Substitutions in a nanobody designed against FliT

The target was the flagellar protein FliT from Dechloromonas: MQTDSVLSEIDHLTLKMRDLARSEDWDALTLLENARRTLLVKIDAKAVRAPNNQALVQKIVSNNETIMHLAQNRKEDIGLLLGAFGGPNTEN

The starting nanobody, numbered sequentially like the target, was: QVQLQESGGGLVQAGGSLRLSCVASGRITDGDLMVWFRQAPGKERKFVAAIYKSVTKYAESVKGRFTISRDNAKNTVHLQMNSLKPEDTAVYYCHSAVIYGDDSYWGKGTQVTVSS

Computed backbone of the complex, before any changes:
């Protein structure tokens, strides 16, 4: 319930961050990353793994990977860790 | 659908202050990303300041001199500009990006000219 609205906000922030990365608006992206980070600390790993949230979680992870690739191509040093969303394939 | 209108620009001597306003025709909320950009003639657009909820970020060149704020009751974002320098001369643009949607909007800009 509370977790669903937090995941939805994380998804919307991540999507907007991707759009900002595509337009190379890195300062605005960093502001949104800071806001998203505060939400990420509220998310329980059990909620992230709940079946009803799997599509949303996959969307968040996929968009975050896109942002990471865009930032690396432009040599931007932006922390994009997702914490509890991380599985074996997203560790580094 | 949302229109943004900047105001408060003008000619000011170095060391002076100006307060820019950006009024939205529709409701803006804490869930909207609001950004000030500036563009000098012949230069690319540059980030100045942004606000989302209570979080702010400033370009390094304006930190300590400029302050962004939002008044949701008046659908307005402000940029208080102190200790102005000639290099702050530019057209200043207000930009809104809706987080819970794909919409984004730009104002038409307001000229700021800082004379030495």

All structures and binding changes described here are computational predictions, not experimental observations.

After Val55Ala in CDR2 and Ile99Leu in CDR3, the first mutant showed about the same predicted affinity as the starting design. Alanine, like valine, only grazed the target's Leu31. Leucine kept isoleucine's packing against target His12 and Leu13 but gave up Lys16 and Leu32, at no evident net cost. Neither substitution was retained.

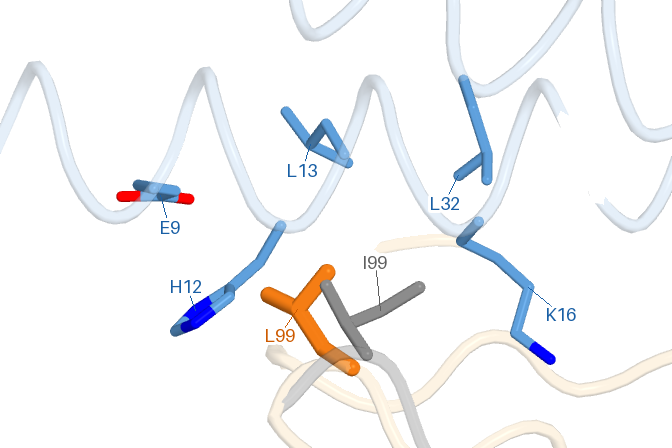
Ile99Leu with target Glu9, His12, Leu13, Lys16 and Leu32; close-ups show old side chains in gray, new ones in orange and target residues in blue. Here and below, any dashes link polar atoms that lie close in one sampled model; the discussion ignores those that don't recur across predictions.

The mutant with Tyr52Phe in CDR2 and Asp103Tyr in CDR3 was predicted to bind far more weakly than the starting design, and was discarded. Tyr52 had hydrogen-bonded to the target's Glu9 while packing against Leu13, Leu31, Leu32 and Ala35, whereas Asp103 had scarcely reached target Lys16. The mutant could not be placed reliably on FliT. Losing the tyrosine hydroxyl was a plausible cause, although the bulky new residue at 103 may also have mattered.

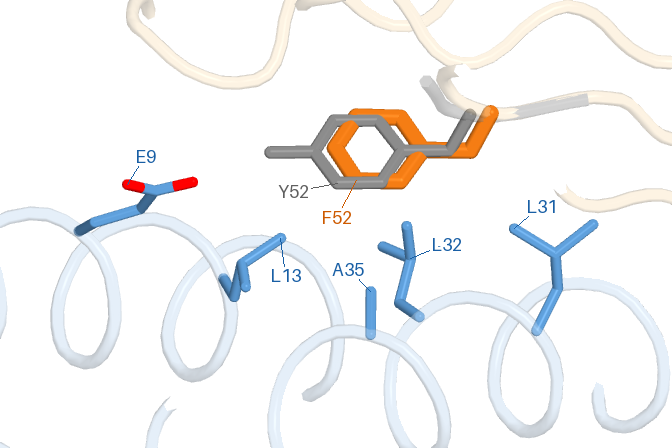
Tyr52Phe with target Glu9, Leu13, Leu31, Leu32 and Ala35.

With Lys57Arg in CDR2 and Ala97Leu in CDR3, the binder ended up binding better in the model. Arginine preserved lysine's salt bridge to target Asp27 and its packing against Asp27, Thr30 and Leu31. It also hydrogen-bonded to the Asp27 backbone, as suits a guanidinium group with several donors. Leu97 only brushed target Lys16 and Leu20, where alanine had packed against Lys16, and the binder's Val55 settled against target Ala35. The credit could not be divided, and both substitutions entered the best design so far.

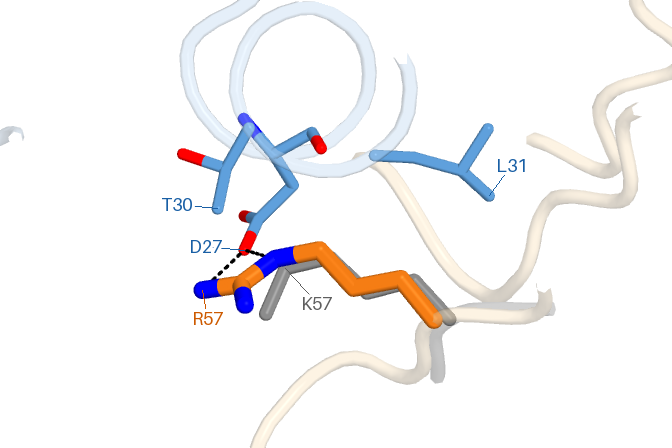
Lys57Arg with target Asp27, Thr30 and Leu31.

Tyr52Asp with Arg57Ala seemed to diminish predicted affinity sharply, and neither was kept. No dependable complex emerged. Aspartate would have replaced a ring lying among target leucines with a negative charge near Glu9, while alanine could not have paired with target Asp27. Either might have sufficed.

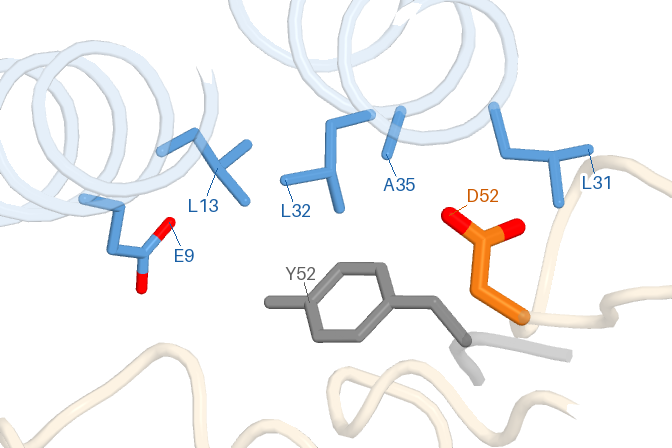
Tyr52Asp with target Glu9, Leu13, Leu31, Leu32 and Ala35.

The computed outcome of Ile99Arg with Tyr100Leu, both in CDR3, was a large loss of binding, and the pair was dropped. Ile99 had rested against target His12, Leu13, Lys16 and Leu32, and Tyr100 against Glu9 and His12. The mutant's position on the target was uncertain. A positive charge probably fitted poorly among leucines and beside a lysine, though the missing ring at 100 could have contributed.

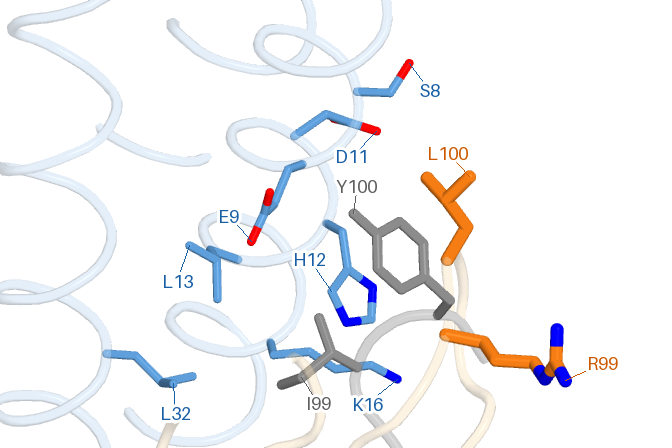
Ile99Arg and Tyr100Leu with target residues including Glu9, His12, Leu13, Lys16 and Leu32.

Predicted engagement of the target by the Tyr52His mutant waned, so tyrosine stayed. Histidine still packed against target Leu31 and Leu32 but lost Leu13, Ala35 and the hydrogen bond to Glu9. The binder's Val55 also came away from Ala35, and its Arg57 from Leu31. The smaller ring apparently could not span both the hydrophobic patch and the glutamate, and its neighbors loosened with it.

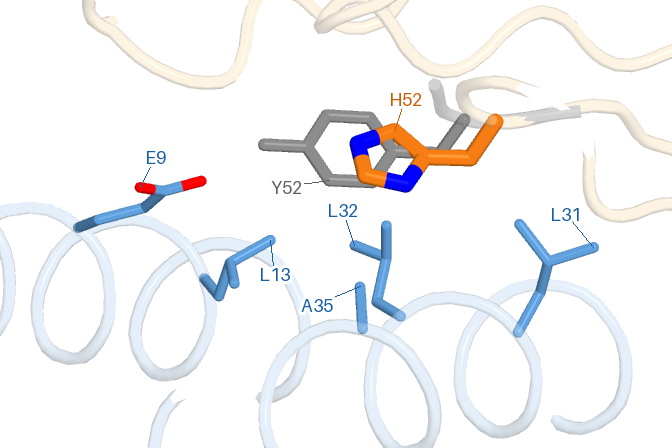
Tyr52His with target Glu9, Leu13, Leu31, Leu32 and Ala35.

After Val55Phe, the binder showed a predicted gain in affinity over the best design so far. Valine had packed only against target Ala35, whereas phenylalanine lay along the helix across Leu31, Asn34, Ala35 and Thr38. Alanine leaves room on a helix face, and the broad ring presumably buried surface that valine could not reach. Phe55 was carried forward.

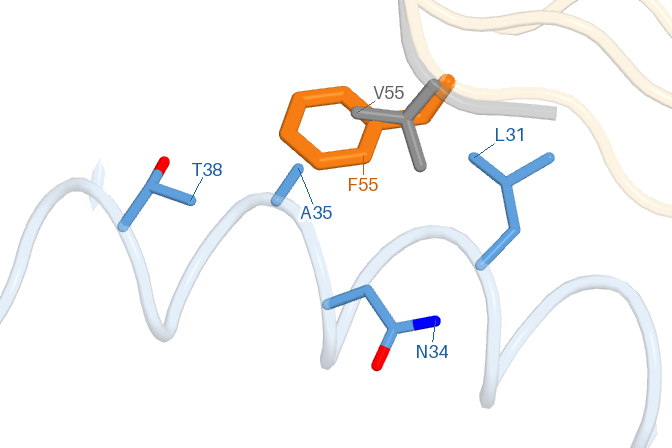
Val55Phe with target Leu31, Asn34, Ala35 and Thr38.

Set against that design, the mutant with Arg57Tyr and Tyr100His bound far more weakly in the model and was rejected. Tyr57 still packed against target Asp27, Thr30 and Leu31, but both the salt bridge and the backbone hydrogen bond to Asp27 were gone. His100 hydrogen-bonded to target Glu9 and His12, though it no longer packed against Glu9, and the binder's Asp102 came near the like-charged target Asp19. The new hydrogen bonds evidently did not offset the other changes.

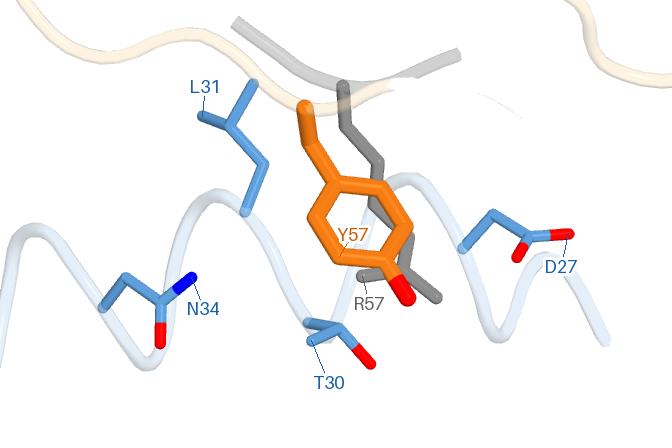
Arg57Tyr with target Asp27, Thr30, Leu31 and Asn34.

As for Leu33Met in CDR1 with Tyr100Phe, the binder was predicted to bind about as well as before, and the pair was not adopted. Methionine kept leucine's contact with target Leu32 and extended to Ala28. Phenylalanine packed against target Glu9 and His12 as tyrosine had, suggesting that the hydroxyl at 100 was dispensable.

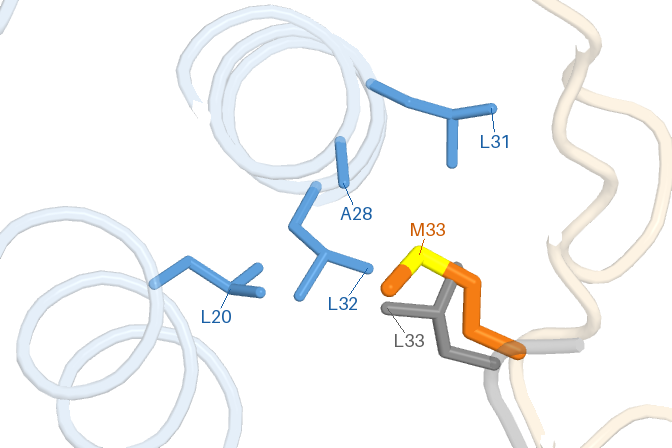
Leu33Met with target Leu20, Ala28, Leu31 and Leu32.

Phe55Arg with Ile99Lys appeared to lower the computed affinity, and both were set aside. Arg55 retained only Ala35 from the phenylalanine's footprint on the target, and Lys99 merely skimmed target His12 and Lys16, leaving Leu13 and Leu32. The binder's Tyr100 lost its packing against Glu9, and its Asp102 again approached target Asp19. New contacts from the binder's Leu33 to Leu20 and its framework Phe37 to Asp25 did not compensate. Charged side chains seemed poor replacements for hydrophobic packing, though the two effects were not separated.

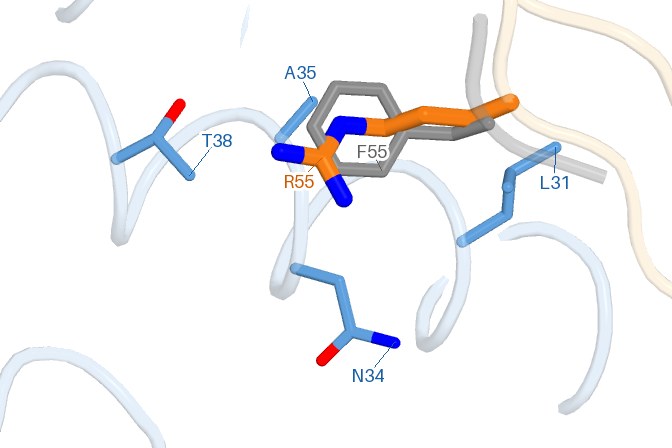
Phe55Arg with target Leu31, Asn34, Ala35 and Thr38.

The predicted outcome of Lys53Arg in CDR2 with Arg57Tyr was a severe loss of binding, so neither was kept. Arg53 maintained lysine's salt bridge to target Glu9, while Tyr57 again preserved the packing but forfeited the polar bonds to Asp27. Two much weaker mutants now shared Arg57Tyr, which pointed to the pairing with Asp27 as important, although that substitution was never tested alone.

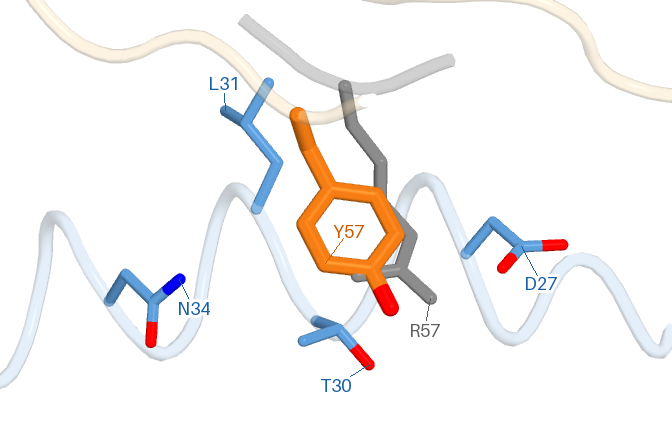
Arg57Tyr with target Asp27, Thr30, Leu31 and Asn34.

Modelled engagement of the target by the Leu97Asn mutant persisted essentially unchanged. Leucine packed against target Lys16 in the best design so far, and asparagine did the same while adding a hydrogen bond to it. Such a bond may gain little when both partners could otherwise bond to water. Leu97 remained.

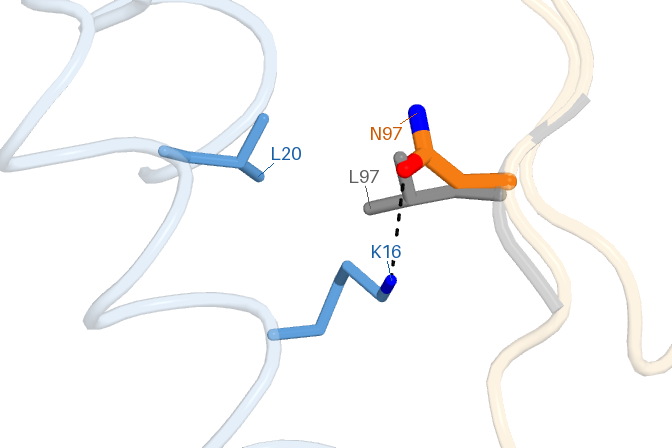
Leu97Asn with target Lys16 and Leu20.

After Tyr52Ser, the binder showed a steep predicted loss in affinity, and tyrosine was again retained. No trustworthy bound structure was obtained. Serine has a hydroxyl, but it was presumably too short to deliver it to target Glu9 or to cover Leu13, Leu31, Leu32 and Ala35.

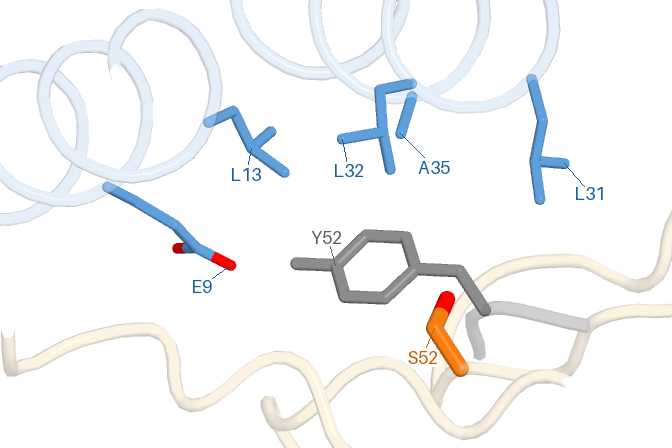
Tyr52Ser with target Glu9, Leu13, Leu31, Leu32 and Ala35.

The mutant with Gly31Tyr in CDR1 and Tyr100Phe was predicted to bind more tightly than the best design so far. Glycine had made no lasting contact, whereas Tyr31 packed against target Glu9. Phe100 preserved the packing against Glu9 and His12. Since Tyr100Phe had earlier been part of a neutral pair, the added ring at 31 was the likelier source of the gain, though it was not isolated. Both substitutions were carried forward.

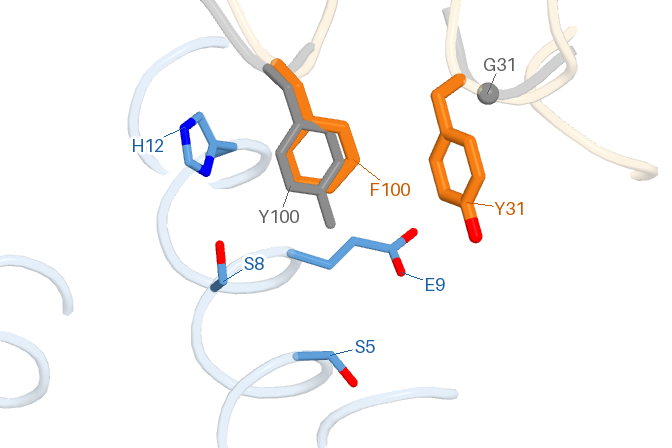
Gly31Tyr and Tyr100Phe with target Ser5, Ser8, Glu9 and His12.

With Ile51Val and Tyr52Arg, both in CDR2, the binder ended up binding far worse in the model, and the pair was abandoned. The mutant had no well-defined placement. Ile51 had made only glancing contact with target Leu31, so suspicion fell on position 52. Arginine might in principle have paired with target Glu9, but probably could not replace an aromatic ring against the leucines.

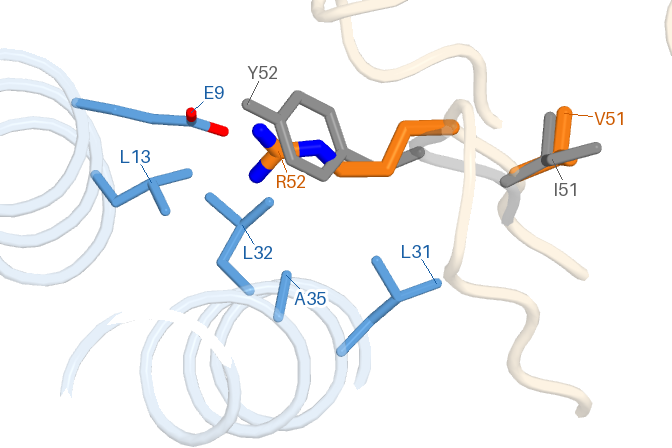
Tyr52Arg and Ile51Val, laid onto the earlier design's pose, with target Glu9, Leu13, Leu31, Leu32 and Ala35.

Phe55Tyr seemed to leave predicted affinity intact. Tyrosine kept the packing against target Leu31, Asn34 and Ala35, and exchanged packing against Thr38 for a hydrogen bond to it. The shared ring apparently supplied the benefit at this position, and Phe55 stayed.

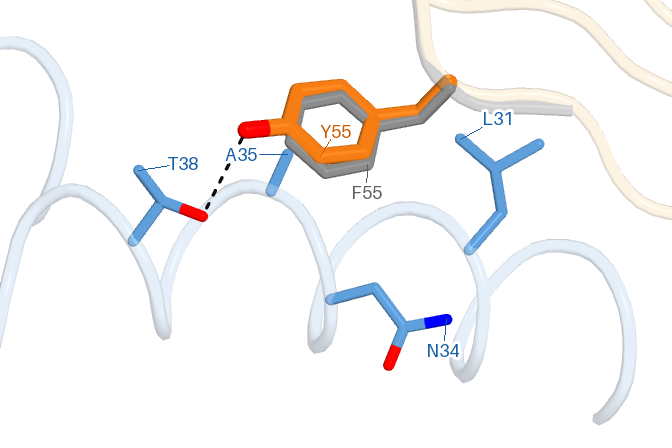
Phe55Tyr with target Leu31, Asn34, Ala35 and Thr38.

The best design overall carried Gly31Tyr, Val55Phe, Lys57Arg, Ala97Leu and Tyr100Phe. It had a confidently modelled interface and was predicted to bind far better than the starting nanobody.

Its sequence was: QVQLQESGGGLVQAGGSLRLSCVASGRITDYDLMVWFRQAPGKERKFVAAIYKSFTRYAESVKGRFTISRDNAKNTVHLQMNSLKPEDTAVYYCHSLVIFGDDSYWGKGTQVTVSS

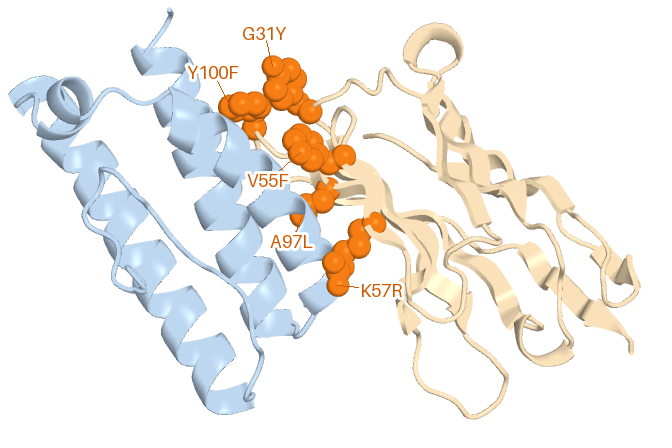
The final complex, with the target in pale blue, the binder in pale orange and side chains that differ from the start as orange spheres.

The predictions favored a binder that covered the hydrophobic patch formed by the target's Leu13, Leu31, Leu32 and Ala35 and paired with the acidic residues beside it. Binder Tyr52 did both, with its ring on the patch and its hydroxyl bonded to Glu9, and every mutant that replaced it fared worse. Position 55 favored an aromatic ring, phenylalanine or tyrosine, along the helix from Leu31 to Thr38. Position 57 favored a positive side chain against Asp27, with arginine in the best design, while Lys53 formed a salt bridge to Glu9.

In CDR3, the predictions favored an aliphatic residue at 99, against target His12 and Leu13, and phenylalanine or tyrosine at 100, against Glu9 and His12. A tyrosine at 31 in CDR1, also against Glu9, probably helped. Positions 33 and 97 appeared more permissive. The predictions disfavored small or charged residues at 52 and, on the evidence of paired substitutions, positive charges at 55 and 99 and loss of the charge at 57. Hydrogen bonds added from 55 or 97 alone brought no predicted gain.